Side-chain edits to a nanobody directed at a MarR family regulator

The target was a MarR family winged helix-turn-helix transcriptional regulator from Nocardiaceae: MRAWRGFIDGSQRLMGVLNRELQSAHDMSLAEYRILVMLSESPDGSVRMSDLADGVLSSRSRLTHQIRRMESEGMVERSQCVEDGRGVLAVLTNEGRRRLAEAAPTHLSGVRKYLIDLLSNQEMKAVADVFDKVDAAIGDRAIG

The starting nanobody, numbered sequentially rather than by an antibody scheme, was: EVQLVESGGGLVQAGGSLRLSCVASGIDIRESSFAWYRQPPGNERDWVATIFEDLRILADSVKGRFTVSRDNAKNTLYLQMNSLEPEDTATYYCWDLPNSIWGQGTLVTVSS

Structure prediction before any mutation:
Amino acid sequence: MRAWRGFIDGSQRLMGVLNRELQSAHDMSLAEYRILVMLSESPDGSVRMSDLADGVLSSRSRLTHQIRRMESEGMVERSQCVEDGRGVLAVLTNEGRRRLAEAAPTHLSGVRKYLIDLLSNQEMKAVADVFDKVDAAIGDRAIG
Amino acid sequence: EVQLVESGGGLVQAGGSLRLSCVASGIDIRESSFAWYRQPPGNERDWVATIFEDLRILADSVKGRFTVSRDNAKNTLYLQMNSLEPEDTATYYCWDLPNSIWGQGTLVTVSS
């Protein structure tokens, strides 16, 4: 199954190089970068921890450890979700926004260099179509 | 060699507007990432905004009041500052992120 092995091995190598470039240039993991992006895309810069864990495909315990580290660096804060009283929000700080802005050119350039610029328009559309199908088949079911 | 020259600073009343320019030479602004920083009197430089390709990210303190843009034909970056407040008083710098090159700055004073 060449397509499946190519996807598994290729995606892991791609994520590895993107992670290494962020670490080297900005002392930031790809996981941290993705957390910052998700927070920045929220209207008020906050996301429930449960939604954030789902979005970055991580366990809640792993995410909590990661958020604690990011808090110590001043990039995020946690607060109680007042509306339902049960959840914890992760909130993007101005320093987190600055760090994201500093790192984004590196990440976006890497994505173009190692993936996007290698693809024809047809291949790019095919990638989008493939993952639309995968996402639809999985839906909101638990991943692990 | 890369050089960045800021201009457009001056004295402005609170609530007013000002547009800063940063003229780049020795580099094509389409091929790099740039930031605006400001240094209030007696304080450290604070990040204001970043521009890279279509990406525009602004600090929380200026979001909604400031915008960043560029004119590729003039090789110039802009910081449009609206609804200025006395707290915006600072020397404003543009910065070429990959090459770590700063301009000399332009002073903005916002009076109450």

All structures and effects on binding were computed, and none was tested experimentally.

Applying I57F+A59K+L97Q to the starting binder was predicted to raise binding greatly. In CDR2, F57 kept isoleucine's contact with target A101 and exchanged R97 for the nonpolar L100 and A104, while K59 lay against target N94, which alanine had only grazed. In CDR3, Q97 packed against target E102 and hydrogen-bonded to its backbone, as leucine's side chain could not. Any of these may have contributed. The candidate became the template, the design on which edits were made until it was bettered.

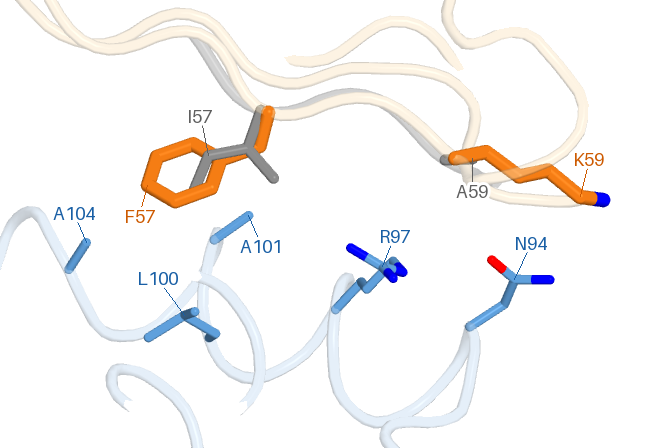
I57F+A59K beside target N94, R97, L100, A101 and A104, with old side chains gray, new ones orange and target residues blue. Each close-up shows one of several predicted models, with close polar atoms joined by dashes; some don't hold up in repeat predictions, and the text doesn't count them.

After F57M, the modelled binder held the target about as tightly as the template did. Methionine still covered target L100 and A101, although the A104 contact and binder D60's backbone hydrogen bond to target N94 were lost. A flexible nonpolar chain apparently served as well as the ring. F57 was retained.

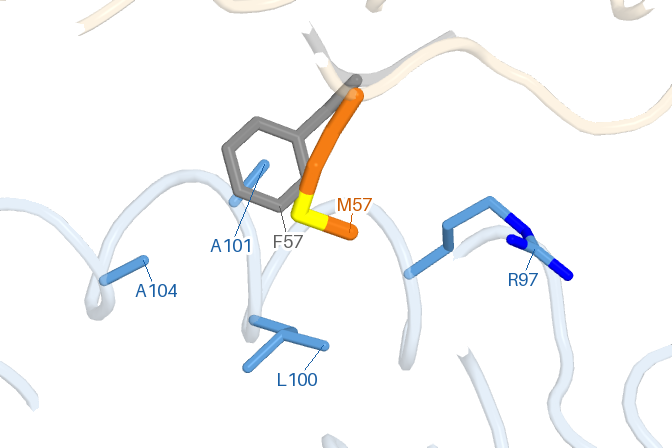
F57M beside target R97, L100, A101 and A104.

With K59T, predicted affinity was maintained. Threonine replaced lysine's packing against target N94 with a hydrogen bond, suggesting that a positive charge was unnecessary here. The template kept K59.

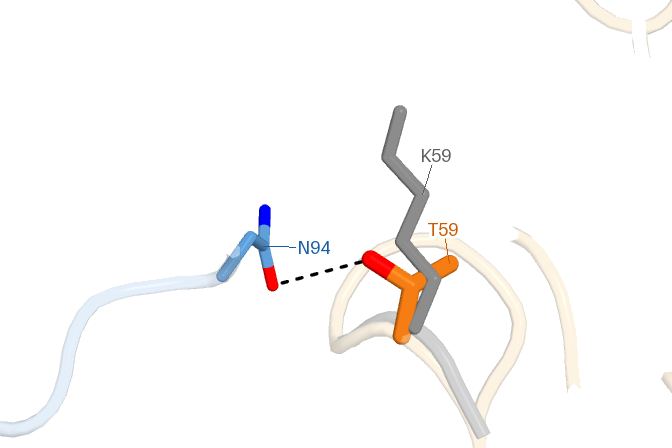
K59T beside target N94.

Candidate L58Y gave a computed gain in affinity and became the template. Both leucine and tyrosine at this CDR2 position only brushed target R97, so the contacts did not explain the gain.

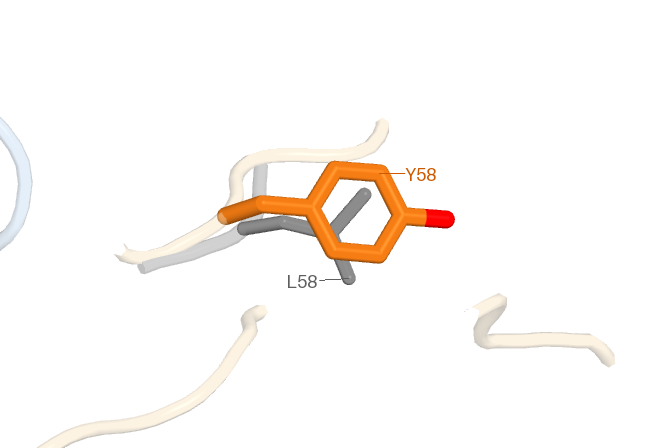
L58Y, with no target residue close enough to be drawn.

When L55I+Y58V+Q97M was applied, predicted binding fell sharply. In CDR2, I55 largely withdrew from target L108, against which leucine had packed, and V58 made no steady contact. M97 still lay against target E102 but could not donate the hydrogen bond to its backbone. A new contact between framework W47 and target A101 did not compensate, and the loss could not be assigned to any one edit.

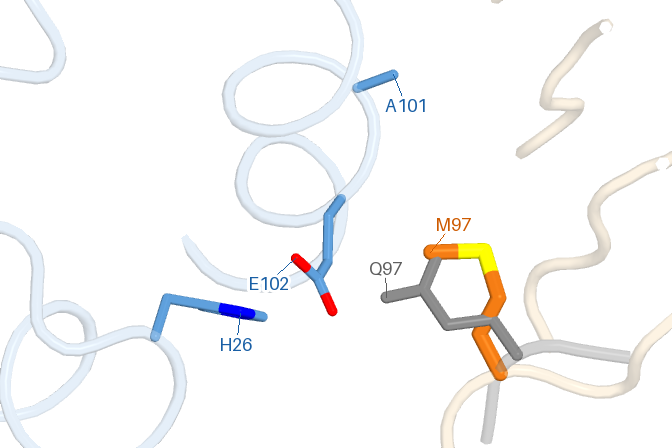
Q97M beside target H26, A101 and E102.

After S33K+F52L, the binder was expected to hold the target far more loosely than the template did. No reliable pose emerged. In the template, the small S33 of CDR1 skirted target P105, and F52 of CDR2 covered P105 and L108. A long, charged lysine may have crowded this nonpolar surface, or leucine may have covered it less well.

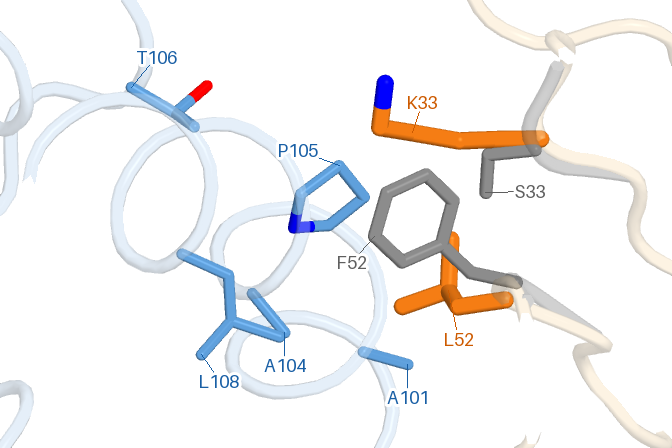
S33K+F52L laid onto the template's pose, near target A101, A104, P105, T106 and L108.

With Q97K, computed affinity worsened greatly. Lysine packed against target E102 and formed a salt bridge with it, but glutamine's hydrogen bond to the backbone disappeared. That bond seemed to be worth more than the charge pair, perhaps because exposed salt bridges compete with water.

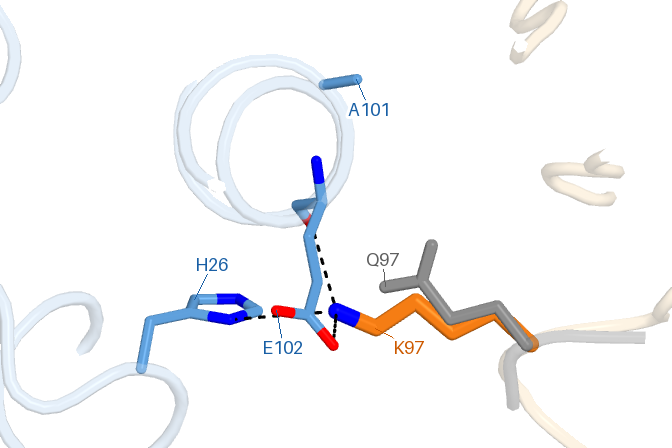
Q97K beside target H26, A101 and E102.

Candidate F57R showed a large predicted loss in affinity and could not be placed confidently on the target. Phenylalanine had rested on target L100, A101 and A104, which offered no partner for a charge. Since methionine had been tolerated, arginine's polarity was a likelier cause than the missing ring.

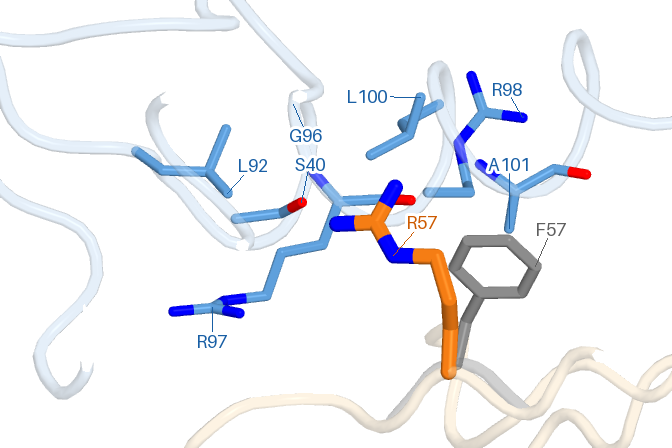
F57R laid onto the template's pose, near target R97, R98, L100 and A101.

Applying F34M+F52Y was predicted to raise binding, and this candidate became the template. Position 34 in CDR1 made no steady target contact before or after, and Y52 covered target P105 and L108 as phenylalanine had. Elsewhere, framework Y37 came to rest against target R98, while binder L55 lost its packing on L108. A small shift in fit may have helped, but the edits' contributions were not separable.

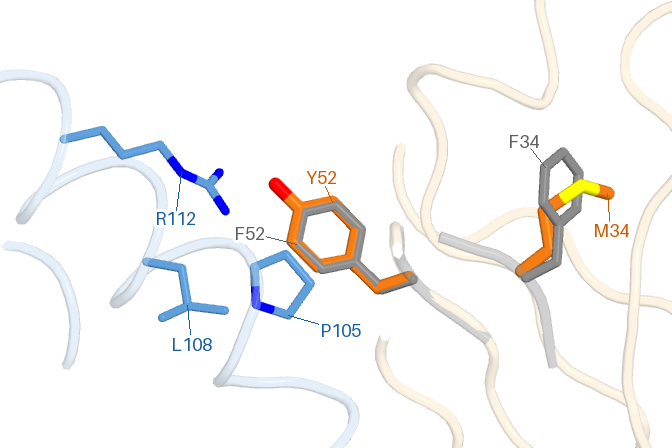
F34M+F52Y, with target P105, L108 and R112.

After Q97K on this template, the modelled binder held the target far more loosely. Lysine again touched target E102 without the backbone hydrogen bond, and this time formed no salt bridge. The repeated loss supported a role for glutamine's amide.

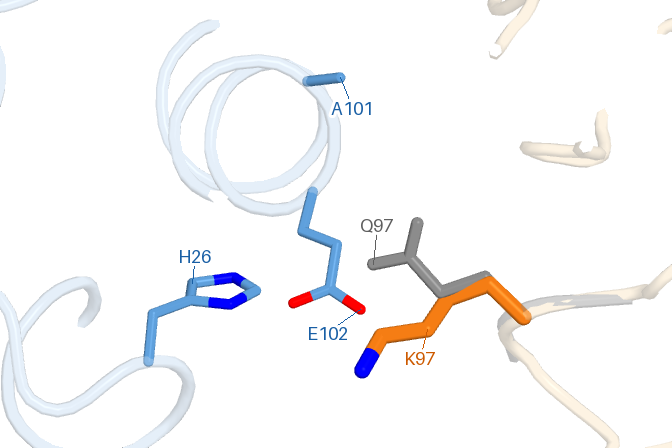
Q97K beside target H26, A101 and E102.

With F57Y, predicted affinity worsened greatly, and the pose became uncertain. The only addition was a hydroxyl on the ring that had lain against target L100, A101 and A104. Together with the arginine and methionine results, this suggested a site intolerant of polar groups, although the extra length may also have mattered.

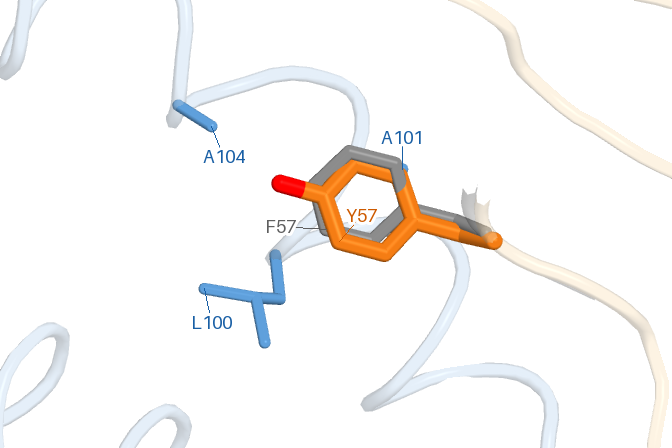
F57Y laid onto the template's pose, near target L100, A101 and A104.

Candidate W95R gave a computed loss in affinity. Like tryptophan, arginine at this CDR3 position barely reached target E102. However, binder Y37 and K59 lost their packing against target R98 and N94, respectively, and binder Q97 lost its backbone hydrogen bond. Tryptophan may therefore have supported the interface indirectly.

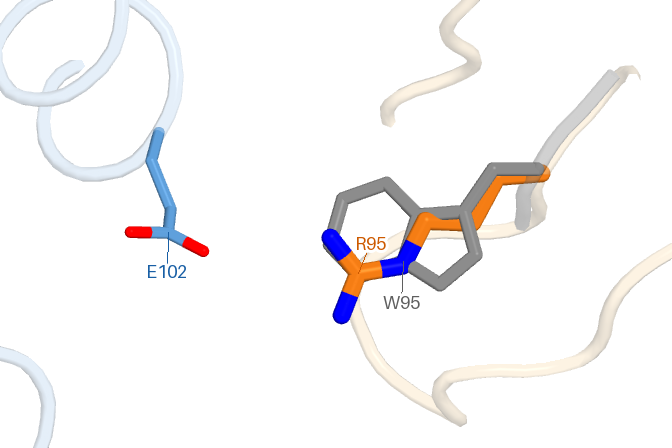
W95R beside target E102.

When Y52F+K59A was applied, predicted binding went down. F52 preserved the contacts with target P105 and L108, whereas A59 scarcely reached target N94, and binder D60 gained packing against target R97. Since lysine and threonine had both engaged N94, weakening that contact was a plausible cause, but so was removing the tyrosine hydroxyl.

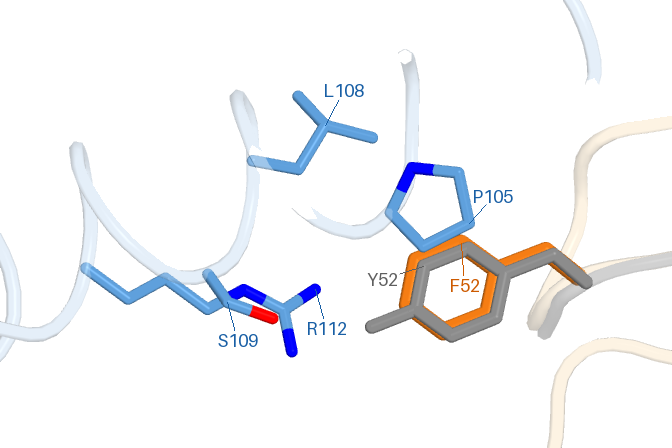
Y52F beside target P105, L108, S109 and R112.

After Y52F+L55Q, the binder was expected to hold the target far more loosely than the template did. F52 again kept its contacts, and Q55, like leucine, only grazed target L108, while binder K59 came away from target N94. A polar amide may have suited the edge of the nonpolar patch poorly, though the contacts did little to explain so large a drop.

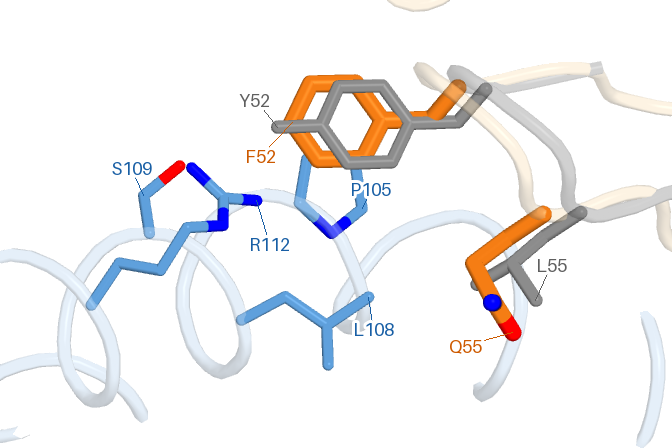
Y52F+L55Q beside target P105, L108, S109 and R112.

With S33R+Y52E, computed affinity worsened greatly, and no dependable pose was found. The edits replaced a small serine near target P105, and the ring covering P105 and L108, with charged side chains. Either could have been costly to bury against proline and leucine.

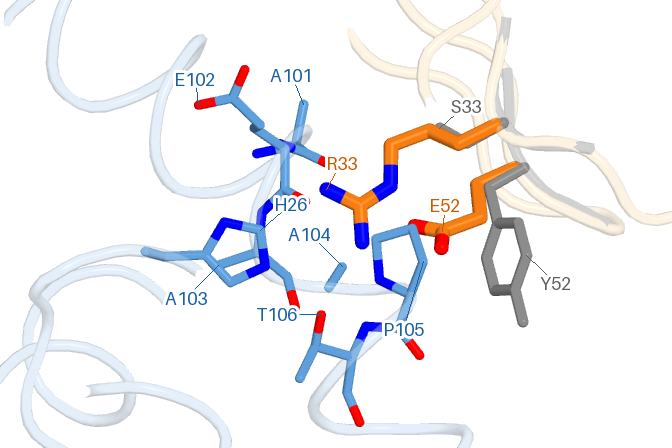
S33R+Y52E laid onto the template's pose, near target A101, E102, A104 and P105.

Candidate S33R+Y58R+K59H showed a large predicted loss in affinity and also lacked a reliable pose. The original residues had brushed target P105, brushed R97 and packed against N94, respectively. Crowding at binder position 33, or repulsion between the new R58 and target R97, might have contributed, but no edit was isolated.

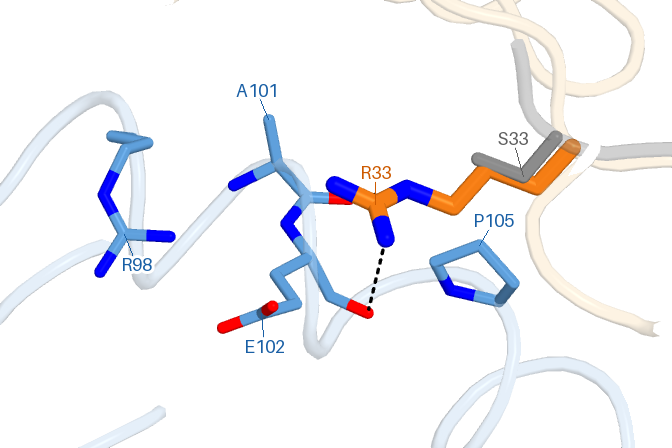
S33R beside target R98, A101, E102 and P105.

Applying S33P+Y52L was predicted to lower binding sharply. P33 packed against target P105 more closely than serine had, but L52 touched A104 and P105 without reaching L108, and binder Y37 lost target R98. Reduced coverage of the nonpolar surface was one possible reason, and proline's constraint on the CDR1 backbone was another.

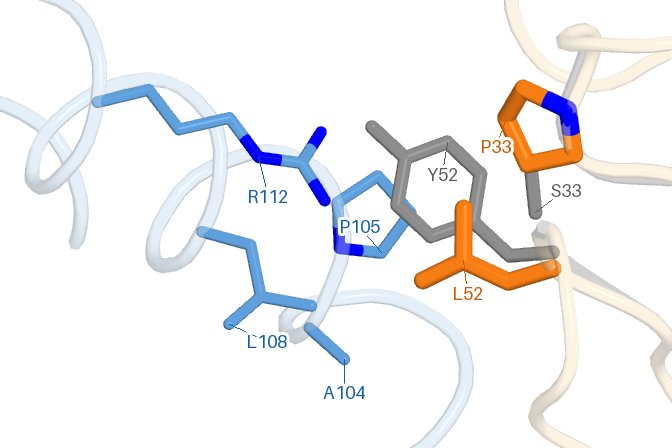
S33P+Y52L beside target A104, P105, L108 and R112.

The best design overall was the template carrying F34M+F52Y+I57F+L58Y+A59K+L97Q, which had a confidently modelled interface and was predicted to bind far better than the starting nanobody: EVQLVESGGGLVQAGGSLRLSCVASGIDIRESSMAWYRQPPGNERDWVATIYEDLRFYKDSVKGRFTVSRDNAKNTLYLQMNSLEPEDTATYYCWDQPNSIWGQGTLVTVSS

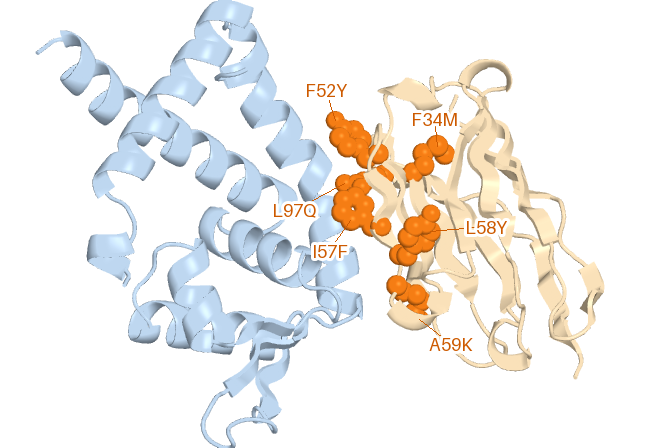
The final complex, with the target pale blue, the binder pale orange and side chains that differ from the start as orange spheres.

The predictions favored a binder that covered the target's nonpolar helical surface, mainly with CDR2. Position 57 needed a nonpolar side chain, phenylalanine or methionine, against target L100 and A101, with binder T50 also on A101. An aromatic ring at position 52, tyrosine in the best design, spanned target P105 and L108. Around this core, the models favored glutamine at binder position 97 to reach the backbone of target E102, and lysine or threonine at 59 to engage target N94. They also favored Y58 and W95, although neither made much direct contact. Among the unedited binder residues, Y37 and W47 packed against target R98, W47 and D60 engaged target R97 despite the like charge of binder K63 nearby, D60 hydrogen-bonded to N94, and E53 formed a salt bridge with target R112.

The clearest changes to avoid, by prediction, were arginine or tyrosine at binder position 57, lysine at 97 even when it paired with target E102, and arginine at 95. Replacing S33 or L55, or giving up the ring at 52, was also disfavored, although those edits were only ever tried in combination.